The target is an MBD domain-containing protein from fabids.

Target sequence: MATKEDNRESPKTSSKNPRVAVRSVDTYAAQCETCLKWRVIPTQEEYEEIRSKIAENPFVCDRKPGVSCEDPADIEYNATRTWVIDKPGLPKTPNGFKRSLVLRRDFSKMDAYYITPTGKKLRTRNEISAFLEANPKYKDVSLEDFNFTSPKVMEDTIPEDAKKINATVGSSGKKAKALKDAA

Starting binder sequence: QSEREMFDEFMRMADEVMMEMAGEELSPEFRRYMERKARRIIRNMRKSGLPFNSERVRFYIRWQIWFYLNQ

Backbone model:
């Protein structure tokens, strides 16, 4: 199962998007802890399984059938696409639900939401809780399996014109807040 | 490139990235953790005949620091 951008009805405001706009995750990858090569993971479900157990079961190449550290990398880190680092250990999305990430137009952040089995989009923990309460057939689904932590967008993979926008609008505010939180 | 040179470069990158991401030095405990990771990775690269790839190493370091900062 593959994850692709699926925004067919969005008119591109092309003057604001110097790259082909990929607003959702189109590729999942894990870095081998032995050789550091990147391996593409075919489905979001498989990727989330790896992510959820990464602390106790680090990813290595031979987790992919027929692949070893001697094989060429599937993909290399570079600025031909925007890269995001996911927080390790996030839970696997419950069966029937889908966790979706959408990259903001300024490339500053991805926003997370969940699609329910009925097709509703839920954007907060409170909305998840209300959905589970209203739908007893999901009584075994834990609220703790829903996490809205977004991945960090790697600045060296953001298009240069988006970097100019980020530098002028949010750098001082975000920088000052981050320094306060770290102290 | 010798194992010592690779190790020194790995740890230099770790210090640099930690300062970039958090404005801090590596704590003694996290430094020991990163040193263990560096030694393991370098040994595996040598055994497999793989070159020290600075871009892959730097990304790995960013990921490890992100994990550390968000625990």
């Amino acid at each position: 199962m593959a994850t692709k951008e699926d925004n067919r009805e969005s008119p591109k405001t092309s003057s604001k998007n110097p790259r082909v706009a990929v607003r959702s995750v189109d590729t999942y990858a894990a870095q081998c802890e032995t050789c550091l090569k990147w391996r593409v993971i075919p489905t979001q479900e498989e990727y989330e399984e790896i992510r959820s157990k990464i602390a106790e079961n680090p990813f290595v190449c031979d987790r992919k059938p027929g692949v070893s550290c001697e094989d060429p990398a599937d993909i290399e880190y570079n600025a031909t696409r925007t890269w995001v680092i996911d927080k390790p250990g996030l839970p696997k999305t419950p069966n029937g639900f889908k966790r979706s990430l959408v990259l903001r137009r300024d490339f500053s952040k991805m926003d997370a939401y969940y699609i329910t089995p009925t097709g509703k989009k839920l954007r907060t923990r409170n909305e998840i809780s209300a959905f589970l309460e209203a739908n007893p057939k999901y009584k075994d689904v834990s609220l703790e399996d829903f996490n809205f932590t977004s991945p960090k967008v790697m600045e060296d993979t953001i298009p240069e014109d988006a970097k100019k926008i980020n530098a002028t609008v949010g750098s001082s505010g975000k920088k000052a807040k981050a320094l306060k939180d770290a102290a | 490139q010798s194992e010592r040179e690779m190790f020194d470069e790995f740890m230099r990158m770790a210090d640099e990235v930690m300062m970039e991401m958090a404005g801090e030095e590596l704590s003694p405990e996290f430094r020991r953790y990163m040193e263990r990771k560096a030694r393991r990775i370098i040994r595996n690269m040598r055994k497999s005949g793989l070159p020290f790839n600075s871009e892959r190493v730097r990304f790995y370091i960013r990921w490890q620091i992100w994990f550390y900062l968000n625990q």

All structures and outcomes described here are computed predictions, and none has been tested by experiment.

## Variant 1: positions 56 and 60

The binder's third helix received two edits, R to L at position 56 and Y to E at position 60. R56 had rested against target L36 and K37 and formed a salt bridge with E76. Y60 had covered target Q31, E33 and L36, hydrogen bonding to E33.

With these edits, the predicted association with the target deteriorated, and the starting design remained the parent sequence. The variant could not be placed reliably. A glutamate facing target E33 may have been repelled, though neither edit was tested alone.

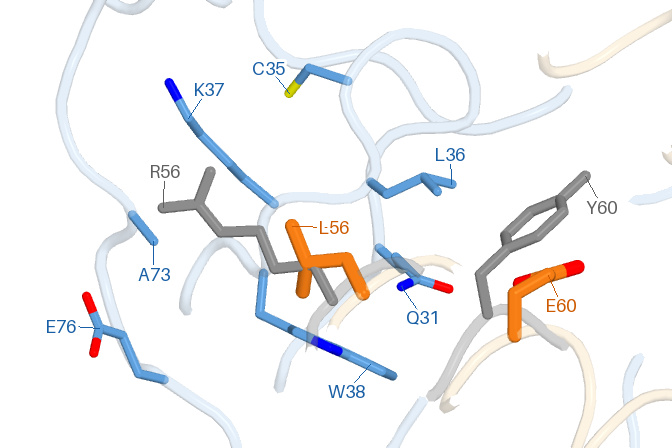
R to L at position 56 and Y to E at position 60, with old side chains gray, new ones orange, and target residues including Q31, L36 and E76 blue. These views use one predicted model apiece and draw its polar contacts as dashes; the text counts only contacts that most of the models share.

## Variant 2: positions 45, 57 and 60

The edits were M to V at position 45, V to I at position 57 and Y to S at position 60. All three original residues had touched target L36, M45 from the second helix and the others from the third.

As a result, predicted affinity was lost. No dependable binding mode emerged, but shortening two side chains plausibly stripped hydrophobic cover from that leucine.

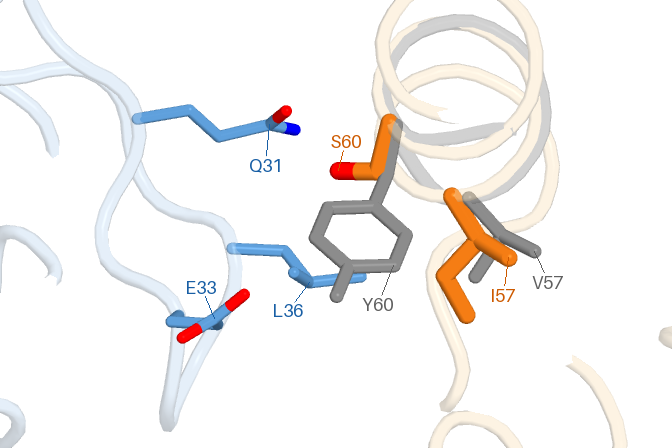
Y to S at position 60 and V to I at position 57, overlaid on the parent's pose beside target Q31, E33 and L36.

## Variant 3: positions 22 and 56

This variant combined A to W at position 22, a first-helix site without persistent target contact, and R to Y at position 56, replacing the partner of target E76.

It underperformed the parent sequence in modelled binding. W22 did not engage the target, while Y56 stayed against target L36 and K37 and hydrogen bonded to E76. The binder shifted, with its W63 replacing F59 against target W38. The rigid ring may have forced a less favorable fit, although an effect of W22 could not be excluded.

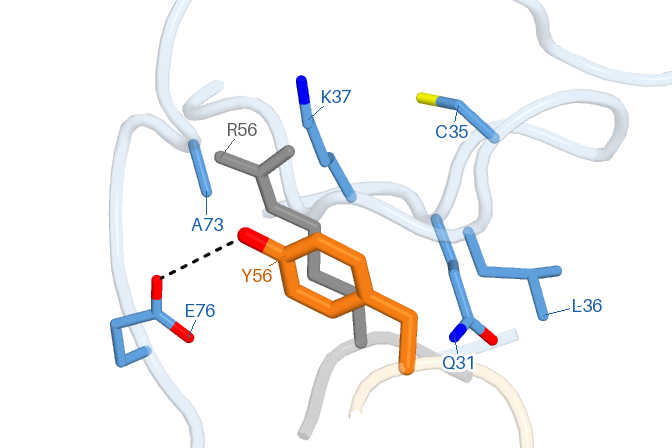
R to Y at position 56, near target L36, K37 and E76.

## Variant 4: positions 45, 56 and 62

Next came M to F at position 45, R to M at position 56 and R to H at position 62. M45 had touched target L36, and the arginines had paired with target E76 and D156, respectively.

The computed consequence was weakened binding. The complex was too uncertain to interpret, though removing two positive charges facing acidic residues could have contributed.

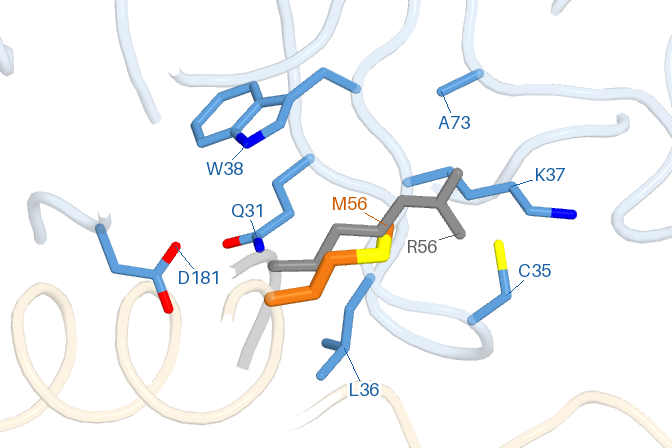
R to M at position 56, near target L36, K37 and W38.

## Variant 5: positions 56 and 64

Here the edits were R to Q at position 56, beside target L36, K37 and E76, and Q to K at position 64, which had only grazed target E33.

In a word, the prediction was worse. Without a trustworthy pose, there were no contacts to explain why.

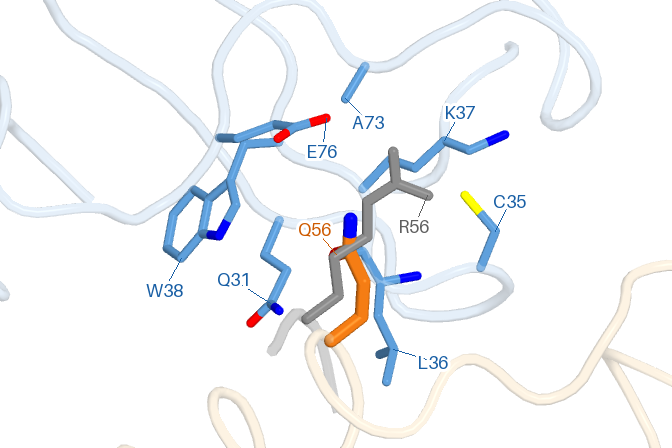
R to Q at position 56, near target L36, K37 and E76.

## Variant 6: position 66

The single edit was W to Y at position 66, where the indole had lain against target K152.

With this edit, the predicted association seemed to hold, and the parent sequence was retained. The binder moved, but Y66 still met target K152, suggesting that either ring could support the lysine side chain.

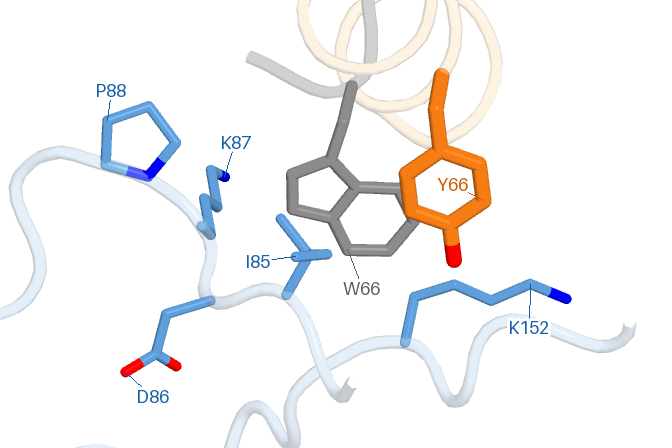
W to Y at position 66, near target I85, K87 and K152.

## Variant 7: position 55

E to D at position 55 shortened a side chain that had just brushed target Y77.

Predicted affinity was neither gained nor lost, and the edit was not kept. D55 made no lasting contact, as might be expected at the rim of an interface.

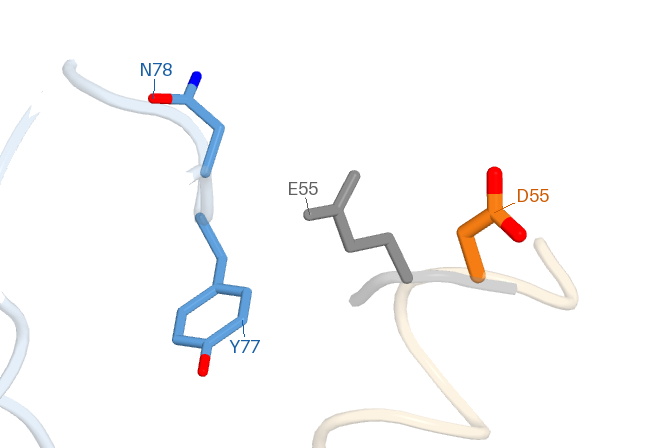
E to D at position 55, near target Y77 and N78.

## Variant 8: position 63

W to R at position 63 replaced a third-helix aromatic that had leaned on target I85.

This variant outperformed the parent sequence in modelled binding and took its place. R63 preserved the contact with target I85 and also reached Q31, packing against it and forming a hydrogen bond. Arginine probably suited this mixed surface because it combines a nonpolar stem with a tip that donates hydrogen bonds.

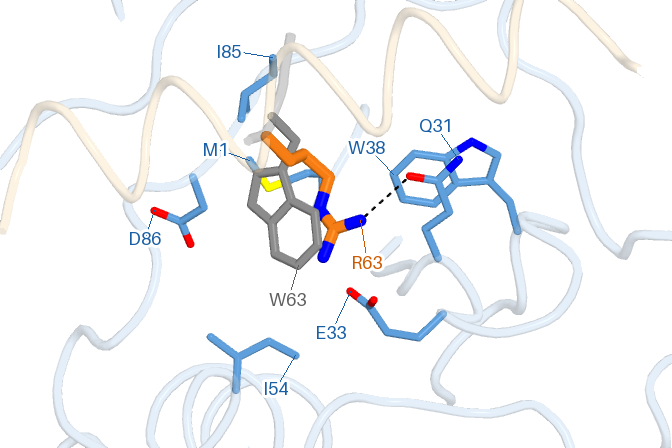
W to R at position 63, near target Q31, W38 and I85.

## Variant 9: positions 56 and 62

R to Y at position 56 was now paired with R to I at position 62. In the new parent sequence, R56 still bridged to target E76, and R62 lay against target M154.

The predicted consequence was weakened binding, and both edits were dropped. Y56 added contacts with target Q31 and W38, and I62 touched target I85, but the binder shifted and its Y60 lost its packing against target Q31. That displacement, or the loss of positive charge, may have outweighed the additions.

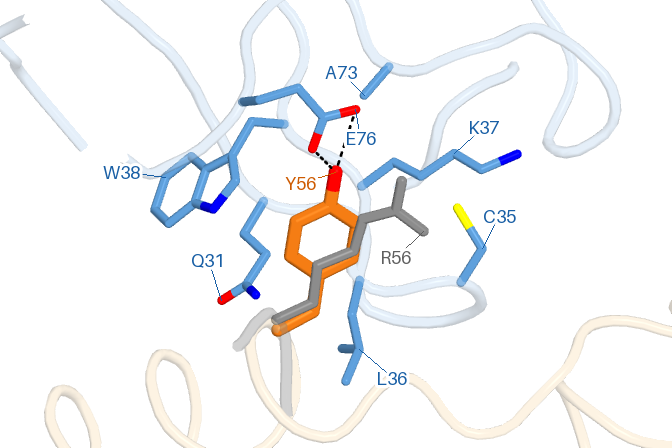
R to Y at position 56, near target Q31, L36, W38 and E76.

## Variant 10: position 66

W to Y at position 66 recurred, this time with R63 present and with W66 touching target I85 and K152.

The prediction, in a word, was better, and Y66 entered the parent sequence. It contacted target K152, and a change of pose brought binder F67 against target K87. Since the same edit had been neutral before, the benefit apparently depended on R63, one helical turn away. Perhaps the smaller ring let the helix settle only once W63 was gone.

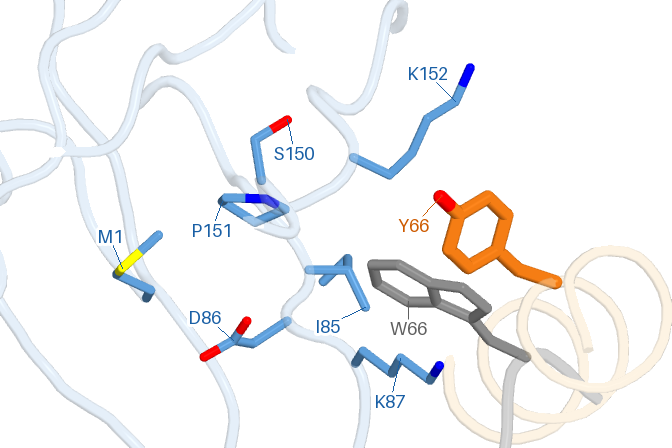
W to Y at position 66, near target I85, D86, K87 and K152.

## Variant 11: positions 55 and 67

The edits were E to Q at position 55, which had no regular partner, and F to W at position 67, which had lain along target I85, D86, K87 and P88.

With this pair, the predicted association improved, and both were carried forward. In an adjusted pose, W67 kept those contacts, reached target T149 and hydrogen bonded to the backbone of target D86. Q55 remained unengaged. The indole NH, which phenylalanine lacks, offered a plausible explanation, but removing the charge at position 55 may also have mattered.

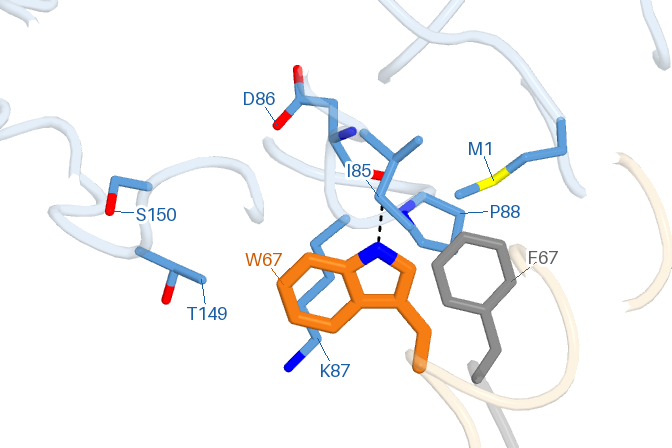
F to W at position 67, near target D86, K87, P88 and T149.

## Variant 12: positions 17, 56 and 59

Three edits came together: V to I at position 17, R to N at position 56 and F to S at position 59. V17 had no stable target contact, and R56 had met target L36, K37 and E76. F59 had sat among target W38, Y77, W83, I85 and M154.

Predicted affinity was gained, and all three edits joined the parent sequence. S59 hydrogen bonded to target Q31 and W38 while still touching W38 and Y77. N56 stayed on target L36 and bonded through its own backbone to target Q31, and I17 remained off the interface.

As the binder moved, its N44 gained a hydrogen bond to the backbone of target T34, while its V57 and W67 gave up some packing. Smaller polar side chains may have allowed a fit that compensated for the lost ring and salt bridge, but no single edit could be credited.

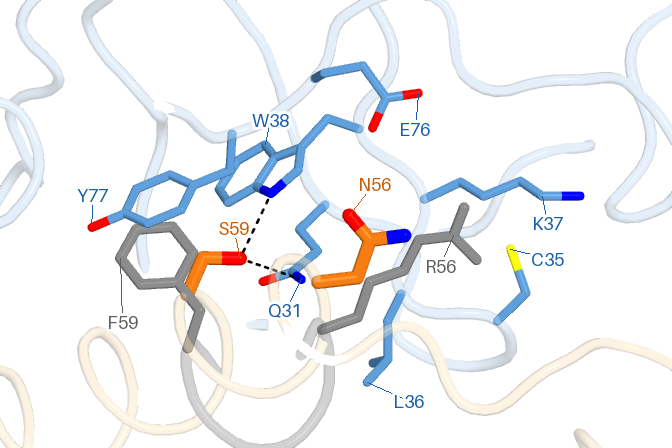
F to S at position 59 and R to N at position 56, near target Q31, L36, W38 and Y77.

## Variant 13: position 59

S to A at position 59 removed the hydroxyl from the residue bonded to target Q31 and W38.

This variant matched the parent sequence in modelled binding, and serine was retained. A59 touched target W38 and Y77 without either hydrogen bond, suggesting that small size mattered more here than polarity.

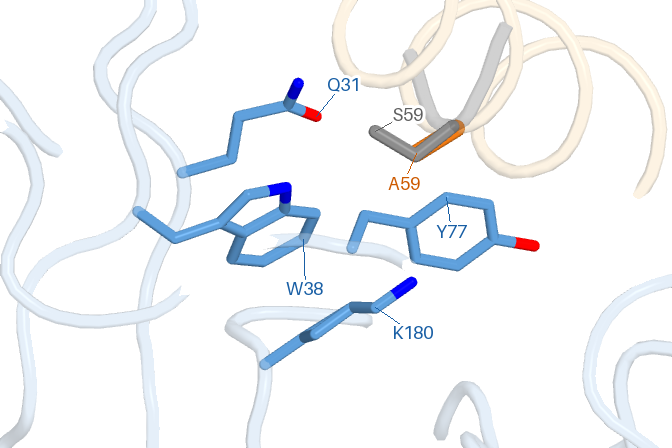
S to A at position 59, near target Q31, W38 and Y77.

## Variant 14: position 70

N to M at position 70 altered a residue near the binder's C terminus that only skimmed target K87.

The computed consequence was preserved binding, and the parent sequence stood. M70 made only glancing contact with target K87 and T149, probably burying too little surface to matter.

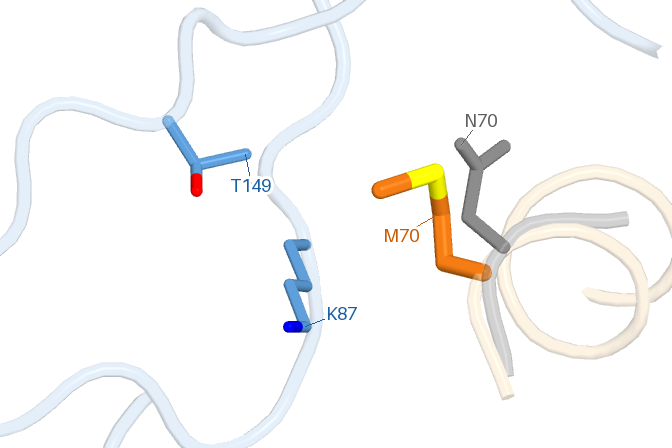
N to M at position 70, near target K87 and T149.

## Variant 15: positions 53 and 60

The edits were N to L at position 53, a loop residue lightly touching target E76, and Y to R at position 60. Y60 still spanned target Q31, E33 and L36 and hydrogen bonded to E33.

Put briefly, the prediction was far worse. L53 scarcely reached target K37. R60 packed against target Q31 and L36 and formed a salt bridge with E33, but the pose changed. Binder K37 lost its own bridge to that glutamate, and binder R40 lost its bond to the glutamate's backbone. A third cation may have competed for an already satisfied site, although the loop edit could have shared the cost.

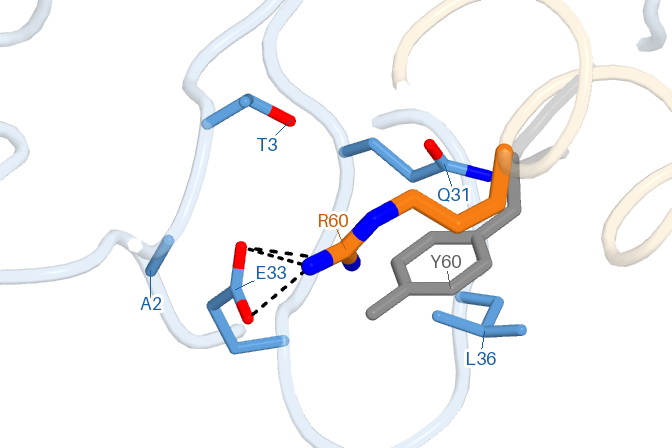
Y to R at position 60, near target Q31, E33 and L36.

## The resulting design

Variant 12 was the best overall, with a confidently modelled interface and far better predicted binding than the starting design. Its new residues were I17, Q55, N56, S59, R63, Y66 and W67.

Final binder sequence: QSEREMFDEFMRMADEIMMEMAGEELSPEFRRYMERKARRIIRNMRKSGLPFNSQNVRSYIRRQIYWYLNQ

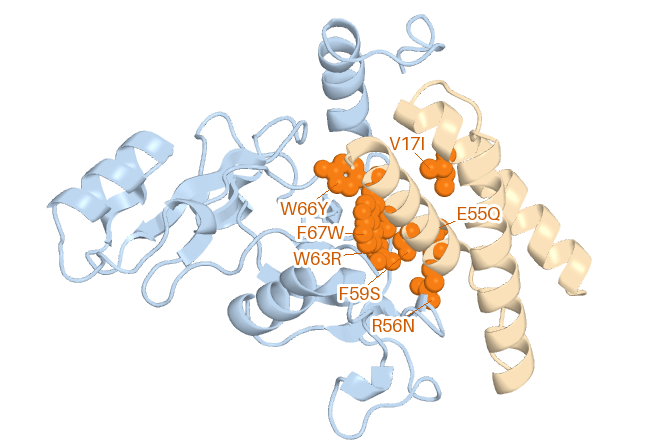
The whole final complex, with the target pale blue, the binder pale orange and side chains that differ from the start as orange spheres.

## What this target wants from a binder

The predictions favored an interface carried by the second and third helices. In the former, binder K37 and R40 paired with target E33, N44 bonded to the backbone of target T34, and hydrophobic I41 and M45 covered target L36.

On the third helix, the clearest preferences were arginine at position 63, spanning target Q31 and I85, and, in its presence, tyrosine at 66 against target K152. Combined edits supported tryptophan at 67 near target P88, and asparagine at 56 together with a small residue at 59 facing target W38 and Y77. Single edits at positions 55 and 70 made little difference.

The predictions also favored keeping tyrosine at 60 and avoiding extra charge beside target E33. Variants with leucine, methionine, glutamine or tyrosine at 56 fared worse as well. These cautions are less firm, because positions 56 and 60 were only ever edited alongside others.